Engineer: The target is glycerol dehydrogenase from Actinomycetes, possibly a single domain of it: MSLTFDHETLGQRVLFGSGLAAENLAAEVKRLHAHNVMVVVGEFELPMAKEVAANIDVKVWHSNVVMHVPIETAEEARQVATENDIDVVVSIGGGSTTGLAKAIAMTTALPIIAVPTT

The starting design is a 93-residue minibinder: SATDGYELKRVEIVEAKDGKKYLFVWTKDKDGRNVLFVYRLLEEPSEEVLRVLARAEREGIPVEKGEPPPWFDSVADLFEPDFPPPVTVPLPN

Predicted starting complex, target first:
């Protein structure tokens, strides 16, 4: 099914379920029919992120996350996403990880699954 | 409408700390999972916002004032009207 975006009309979904974030993340990856998952997460959050992603297959763990999302880190992450045929970007963490995911998606049109930890 | 196929449960207007306003549309999917739709609420509401509000009125669901949840600040930038990619925020209940 193709998605058409109007710049002012689309709602964004937040999924709550009875269960841990891991169950909800896995359900959303399945709903999107995604197979090549990139997880964006800061180095210090990796152990928690592995728990959150325990129910999905992660193709790329990308931990070069820098405050304010410098252009160079965004360009690097977009190249990694392209080189690995990523079809969904998962951010696990706070505003810097969400910001990097946004920067990737702005030019790749990839869907984002944002898992806030704060 | 993005909410087609979901059961409408609660509608809130939420004001963030920076004064931006959002429409929170709490729904359930066909499997009983809670799904929140978030729209940036502009002074001139979008066609989709108007459709959701009309649906809420038809179904007798009042629009209430809500508070931003603790997780909202870290993802709020994803709900700007000029951000086209699909976004999901999975959280535990």
């Amino acid at each position: 099914m193709s998605l058409t975006f109007d710049h002012e009309t689309l709602g964004q979904r937040v999924l709550f379920g009875s269960g841990l974030a891991a169950e909800n993340l896995a359900a959303e990856v399945k709903r999107l029919h995604a197979h090549n998952v990139m997880v964006v997460v800061g180095e210090f959050e990796l152990p928690m992120a592995k728990e959150v992603a325990a129910n999905i297959d992660v193709k790329v763990w990308h931990s070069n996350v820098v405050m304010h999302v410098p252009i160079e880190t965004a360009e690097e992450a977009r190249q990694v996403a392209t080189e690995n045929d990523i079809d969904v970007v998962v951010s696990i963490g706070g505003g810097s990880t969400t910001g990097l995911a946004k920067a990737i998606a702005m030019t790749t049109a990839l869907p984002i699954i944002a898992v806030p930890t704060t | 409408s993005a909410t087609d196929g979901y059961e409408l449960k609660r509608v809130e207007i939420v004001e963030a700390k920076d004064g931006k306003k959002y429409l929170f549309v709490w729904t359930k999917d066909k499997d009983g999972r809670n799904v929140l739709f978030v729209y940036r609420l502009l002074e001139e509401p979008s066609e989709e916002v108007l459709r959701v509000l009309a649906r809420a009125e038809r179904e007798g669901i009042p629009v209430e004032k809500g508070e931003p949840p603790p997780w909202f600040d870290s993802v709020a930038d994803l709900f700007e009207p000029d951000f086209p990619p699909p976004v999901t925020v999975p959280l535990p209940n």

Where do they meet?

Analyst: The binder pairs its strands with two target segments, Gln12 to Phe16 and Ile112 to Pro116. It also reaches the target helices around Asn24 and Lys102. Every structure and outcome here is computed, with nothing measured.

Engineer: Call the best design so far the template. What does Val89Ala+Asn93Ser do to it?

Analyst: Binder Val89, in the fourth strand, makes backbone hydrogen bonds with target Arg13 and Leu15 and rests against Val14, Ala114 and Pro116. The terminal Asn93 only grazes the target's Gly17 to Gly19. The candidate underperforms in silico. Neither new residue holds a steady contact, and the binder shifts position. Losing valine's bulk may loosen the strand, though the two changes are not separated here.

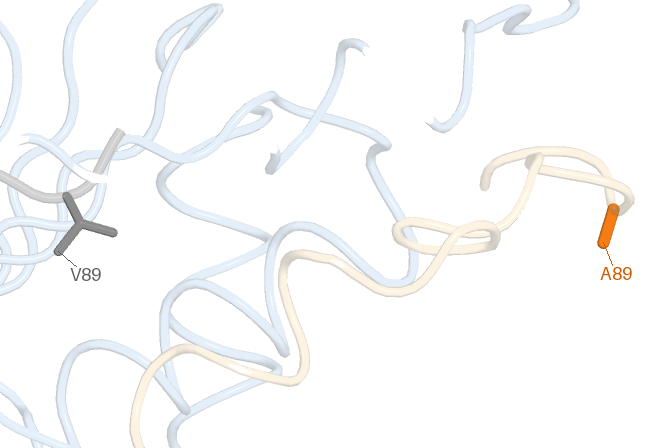
Val89Ala with the old binder laid onto the new pose, old side chain gray and new orange; target residues, blue in other close-ups, are too distant to be drawn. These views use one predicted model apiece and draw its polar contacts as dashes; a bond that most other predictions lack is treated as absent in the text.

Engineer: What about Ser74Gly?

Analyst: Ser74, in the binder's second helix, lies against target Gly94 and hydrogen-bonds through its backbone to Thr98. Computed binding goes down sharply. The binder can no longer be placed reliably, so its new contacts are unknown. Glycine's flexibility may destabilize this helix.

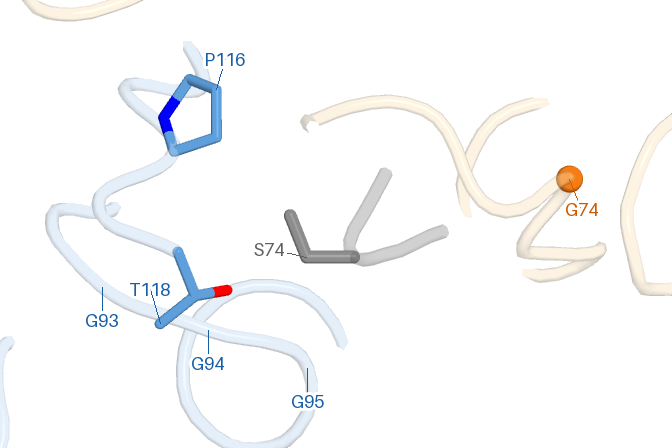
Ser74Gly laid onto the earlier design's pose, near target Gly93, Gly94, Gly95, Pro116 and Thr118.

Engineer: And Pro90Ile?

Analyst: Pro90, in the fourth strand, touches target Asn24, Leu25, Ile113 and Val115. This candidate comes out far ahead in the prediction and becomes the template. Ile90 gives up target Val115 but adds Leu15, Ala21 and a backbone hydrogen bond with Ala114. Proline has no amide hydrogen to donate, so isoleucine probably both completes the strand pairing and fills a largely hydrophobic pocket.

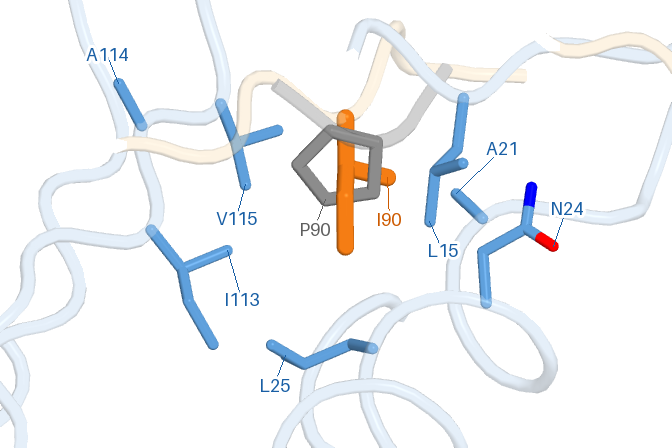
Pro90Ile among target Leu15, Ala21, Asn24, Leu25, Ile113 and Ala114.

Engineer: How does Phe83Arg+Thr88Asn fare?

Analyst: The binder's loop residue Phe83 covers target Lys102, Met106 and Ile112. Its strand residue Thr88 touches target Arg13 and Leu15, hydrogen-bonds to Glu28, and pairs with the backbone of Ile112 and Ala114. Predicted binding is greatly reduced. Arg83 keeps only target Lys102, bringing two positive charges together. Asn88 retains the hydrogen bonds and adds one to target Arg31, but leaves Leu15. Repulsion and lost nonpolar contact could both contribute.

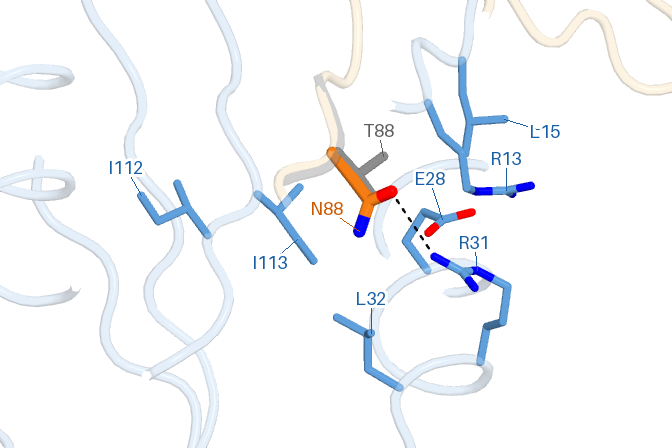
Thr88Asn with target Arg13, Leu15, Glu28, Arg31 and Ile112.

Engineer: What happens with Pro85Asn?

Analyst: Pro85, in the loop before the fourth strand, sits against target Ala105 and Ala109. Computed binding goes up, and the change joins the template. Asn85 hydrogen-bonds to the backbone of target Ala105 and Leu110. Its amide likely suits the backbone groups left available where the target helix ends.

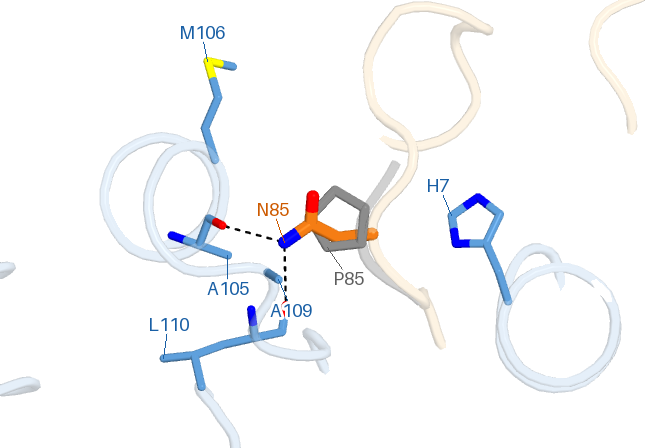
Pro85Asn beside target Ala105, Met106, Ala109 and Leu110.

Engineer: What about Leu36Phe+Leu78Ala?

Analyst: Leu36, in the third strand, meets target Val14 through both backbone and side chain. Leu78, in the second helix, contacts target Thr98, Lys102 and Ile112. The pair comes out far behind in the prediction. Phe36 keeps its hold and adds target Phe16, while Ala78 merely brushes target Gln12, and binder Ser74 loses its contacts. Removing the leucine may unseat the helix, but neither change is tested alone.

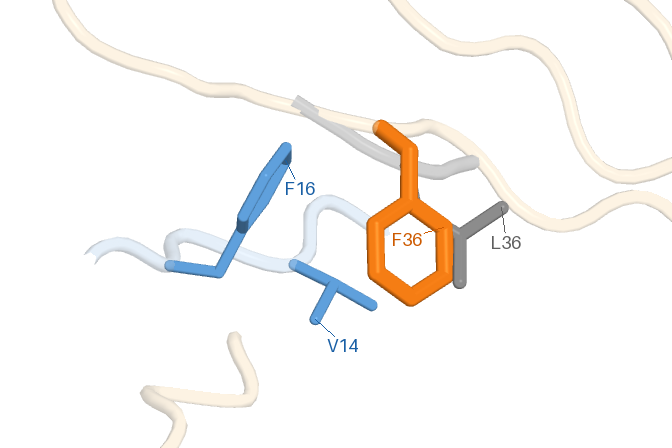
Leu36Phe next to target Val14 and Phe16.

Engineer: And Pro92Leu?

Analyst: Pro92, in the binder's tail, lies on target Val115 and Pro116. Predicted binding is essentially unchanged, so the template stays. Leu92 touches target Val115 and Thr117, while binder Asn93 lets go of target Gly19 and Leu20. Those tail contacts may count for little, or the new packing may offset them.

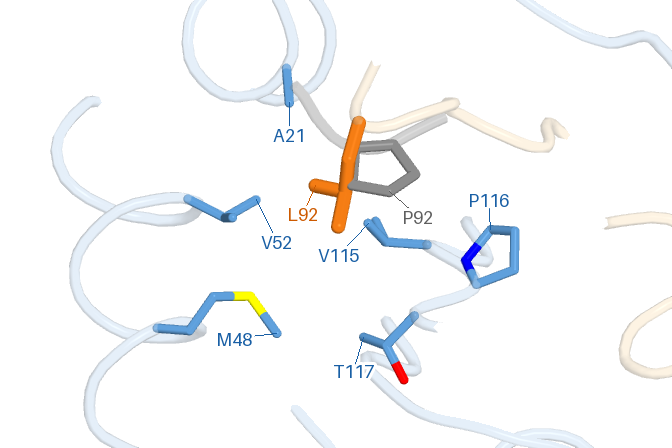
Pro92Leu near target Val115, Pro116 and Thr117.

Engineer: What does Pro92Phe do?

Analyst: It replaces the same proline on target Val115 and Pro116, and it underperforms in silico. Phe92 reaches target Met48 and Val52 instead, and binder Asn93 loses the same contacts as before. Unlike leucine, the ring abandons target Val115, which may explain the difference.

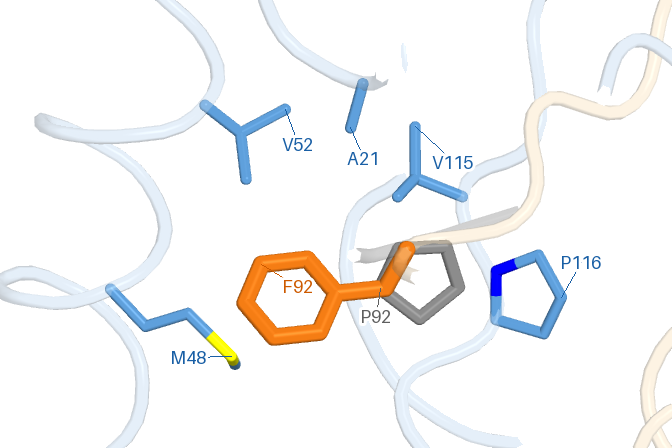
Pro92Phe with target Met48, Val52, Val115 and Pro116.

Engineer: How about Asp77Tyr+Val89Ile?

Analyst: Asp77, in the second helix, hydrogen-bonds through its backbone to target Lys102. Binder Val89 pairs with target Arg13 and Leu15 and touches Val14 and Pro116. Computed binding goes down. Tyr77 leans on target Lys102 and bonds to the backbone of Gly99, but Ile89 loses the strand pairing and keeps only target Pro116. Isoleucine may be too bulky for this slot, although the tyrosine could also be responsible.

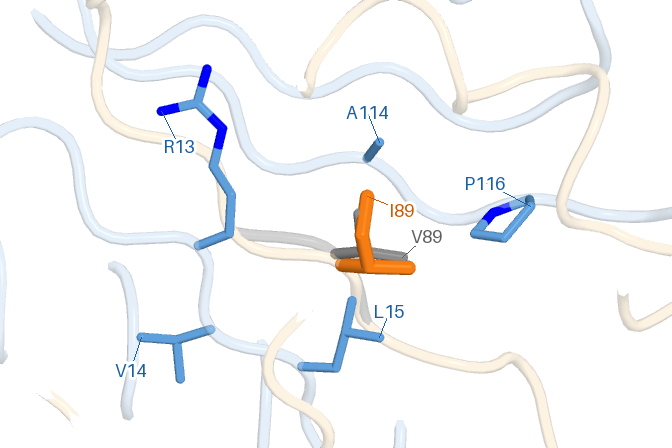
Val89Ile among target Arg13, Val14, Leu15, Ala114 and Pro116.

Engineer: And Asn34Asp?

Analyst: Asn34, in the third strand, rests on target Phe16. The candidate comes out about level in the prediction and is not kept. Asp34 touches the same ring, suggesting that a similar shape serves with or without a charge.

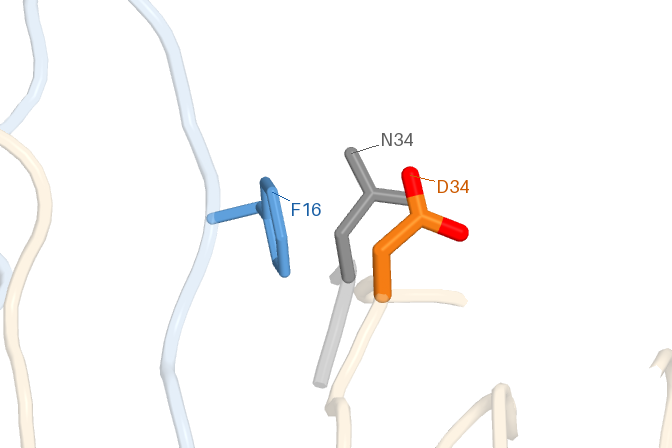
Asn34Asp beside target Phe16.

Engineer: What about Pro70Ser?

Analyst: Pro70 sits in a binder loop, in only glancing contact with target Thr118. Computed binding holds roughly steady, and the template keeps proline. Ser70 is just as marginal, probably too peripheral to matter.

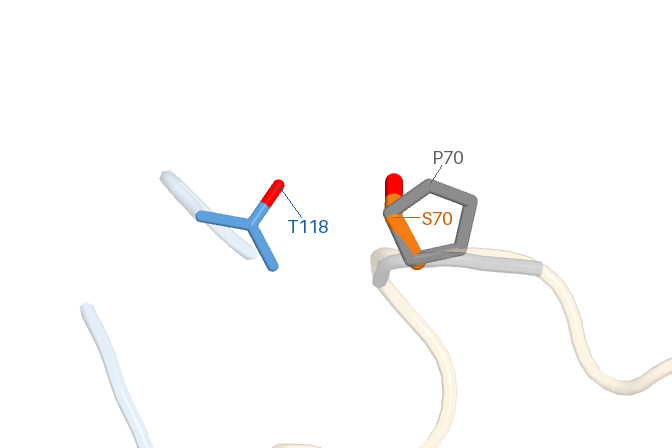
Pro70Ser near target Thr118.

Engineer: What does Val89Ala do by itself?

Analyst: The valine bonds to the backbone of target Arg13 and Leu15, with its side chain against Val14 and Pro116. Predicted binding is reduced. Ala89 keeps the pairing and target Val14 but no longer reaches Pro116, and binder Pro92 slips off target Val115. Valine's branches apparently help bridge the two target segments.

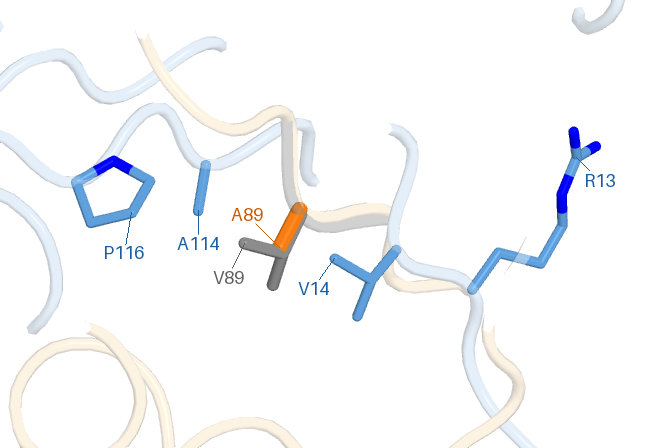
Val89Ala with target Arg13, Val14, Ala114 and Pro116.

Engineer: How does Trp26Tyr+Phe37Val fare?

Analyst: Trp26, in the second strand, contacts target Phe16, and Phe37, in the third, lies against target Arg13. The candidate outperforms the template in silico, and both changes carry forward. Tyr26 scarcely reaches target Phe16, while Val37 touches target Gly11. These contacts don't explain the gain. Valine's preference for strands might help, but neither change can take the credit alone.

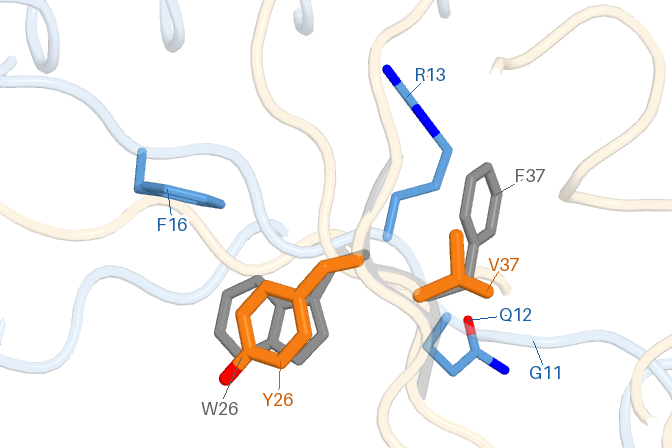
Trp26Tyr+Phe37Val with target Gly11, Gln12, Arg13 and Phe16.

Engineer: And Trp71Ile?

Analyst: Trp71, in the second helix, spans target Val14 and Pro116. This one underperforms by a wide margin in silico. Ile71 touches target Pro116 and Thr118 but misses Val14, and binder Leu91 loses target Pro116. The broad indole probably holds together a hydrophobic cluster that isoleucine cannot fill.

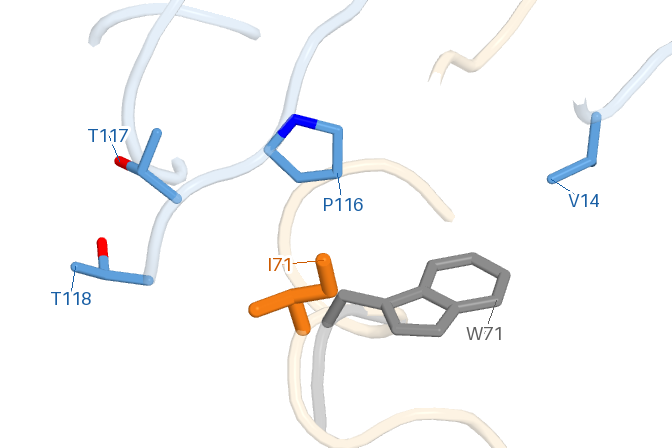
Trp71Ile near target Val14, Pro116, Thr117 and Thr118.

Engineer: What happens with Ile90Leu?

Analyst: Ile90 nestles among target Leu15, Ala21, Asn24, Leu25 and Ile113 and pairs with Ala114. Leucine comes out behind in the prediction. It keeps the backbone bond but trades target Leu15 and Ala21 for Val115, returning to the packing partners proline had. So side-chain shape seems to matter beyond the hydrogen bond, with isoleucine's branch near the backbone fitting better.

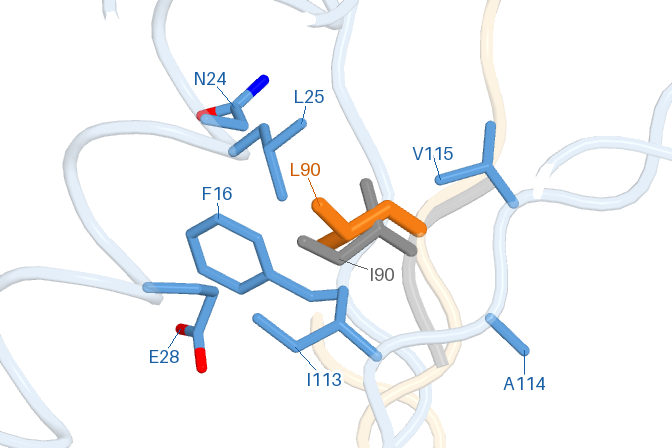
Ile90Leu among target Asn24, Leu25, Ile113, Ala114 and Val115.

Engineer: What about Phe83Arg alone?

Analyst: The binder's ring lies across target Lys102, Met106 and Ile112. Computed binding goes down. Arg83 finds no lasting contact, and binder Leu78 loses target Ile112. A positive side chain likely suits neither the nonpolar patch nor its lysine. This may account for part of the earlier Phe83Arg+Thr88Asn loss, though the template differed.

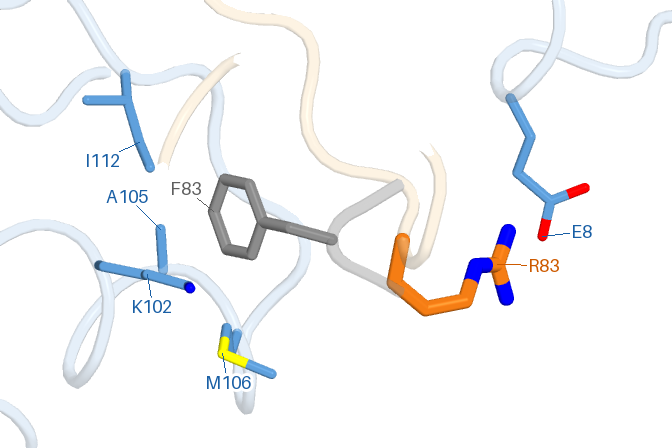
Phe83Arg near target Lys102, Ala105, Met106 and Ile112.

Engineer: And Phe83Val+Ile90Thr?

Analyst: Binder Phe83 covers that same patch, and Ile90 fills the pocket by target Leu15 and Leu25. Predicted binding is reduced. Val83 keeps target Lys102 and gains a backbone hydrogen bond to His7, but loses Met106 and Ile112. Thr90 still pairs with target Ala114, yet its packing shrinks to Leu15 and Asn24. Both changes shed hydrophobic contact, so either could be the cause.

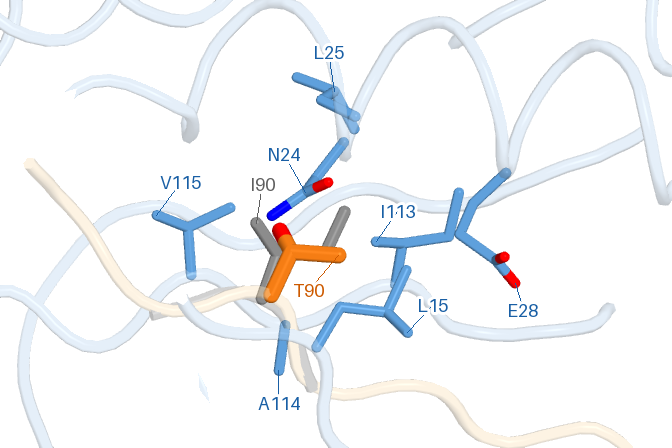
Ile90Thr with target Leu15, Asn24, Leu25, Ile113 and Ala114.

Engineer: Which design is best overall?

Analyst: The one carrying Trp26Tyr+Phe37Val+Pro85Asn+Pro90Ile. It comes out far ahead of the start in the prediction, with a confidently modelled interface. Its sequence is: SATDGYELKRVEIVEAKDGKKYLFVYTKDKDGRNVLVVYRLLEEPSEEVLRVLARAEREGIPVEKGEPPPWFDSVADLFEPDFPNPVTVILPN

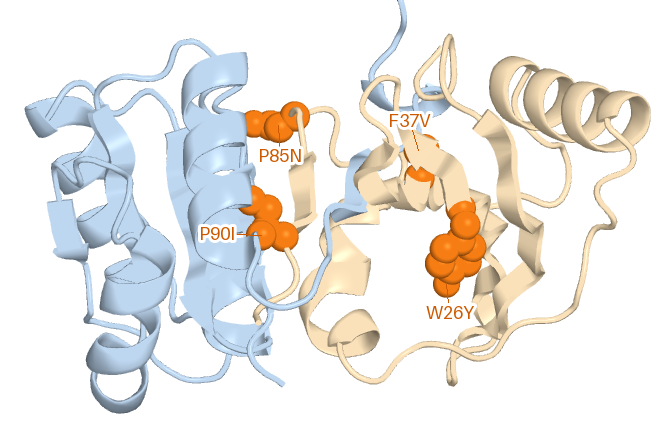
The whole final complex, target pale blue and binder pale orange, with side chains that differ from the start as orange spheres.

Engineer: What does this target want from a binder?

Analyst: The predictions favor backbone pairing along both target segments, through binder positions 36, 38 and 86 to 91, supported by closely fitted side chains. On the binder, that means isoleucine at 90 for the hydrophobic pocket, valine at 89 to bridge the segments, and asparagine at 85 to bond with the end of a target helix. They also favor tryptophan at 71, serine at 74 and phenylalanine at 83. Tyr26 and Val37 are supported only as a pair, and the case for keeping Leu78 and Thr88 rests on combined changes.

They disfavor proline or leucine at 90, alanine at 89, glycine at 74, isoleucine at 71, phenylalanine at 92, and arginine at 83 beside target Lys102. Binder positions 34 and 70 tolerate the changes tried, as 92 tolerates leucine, with no predicted gain.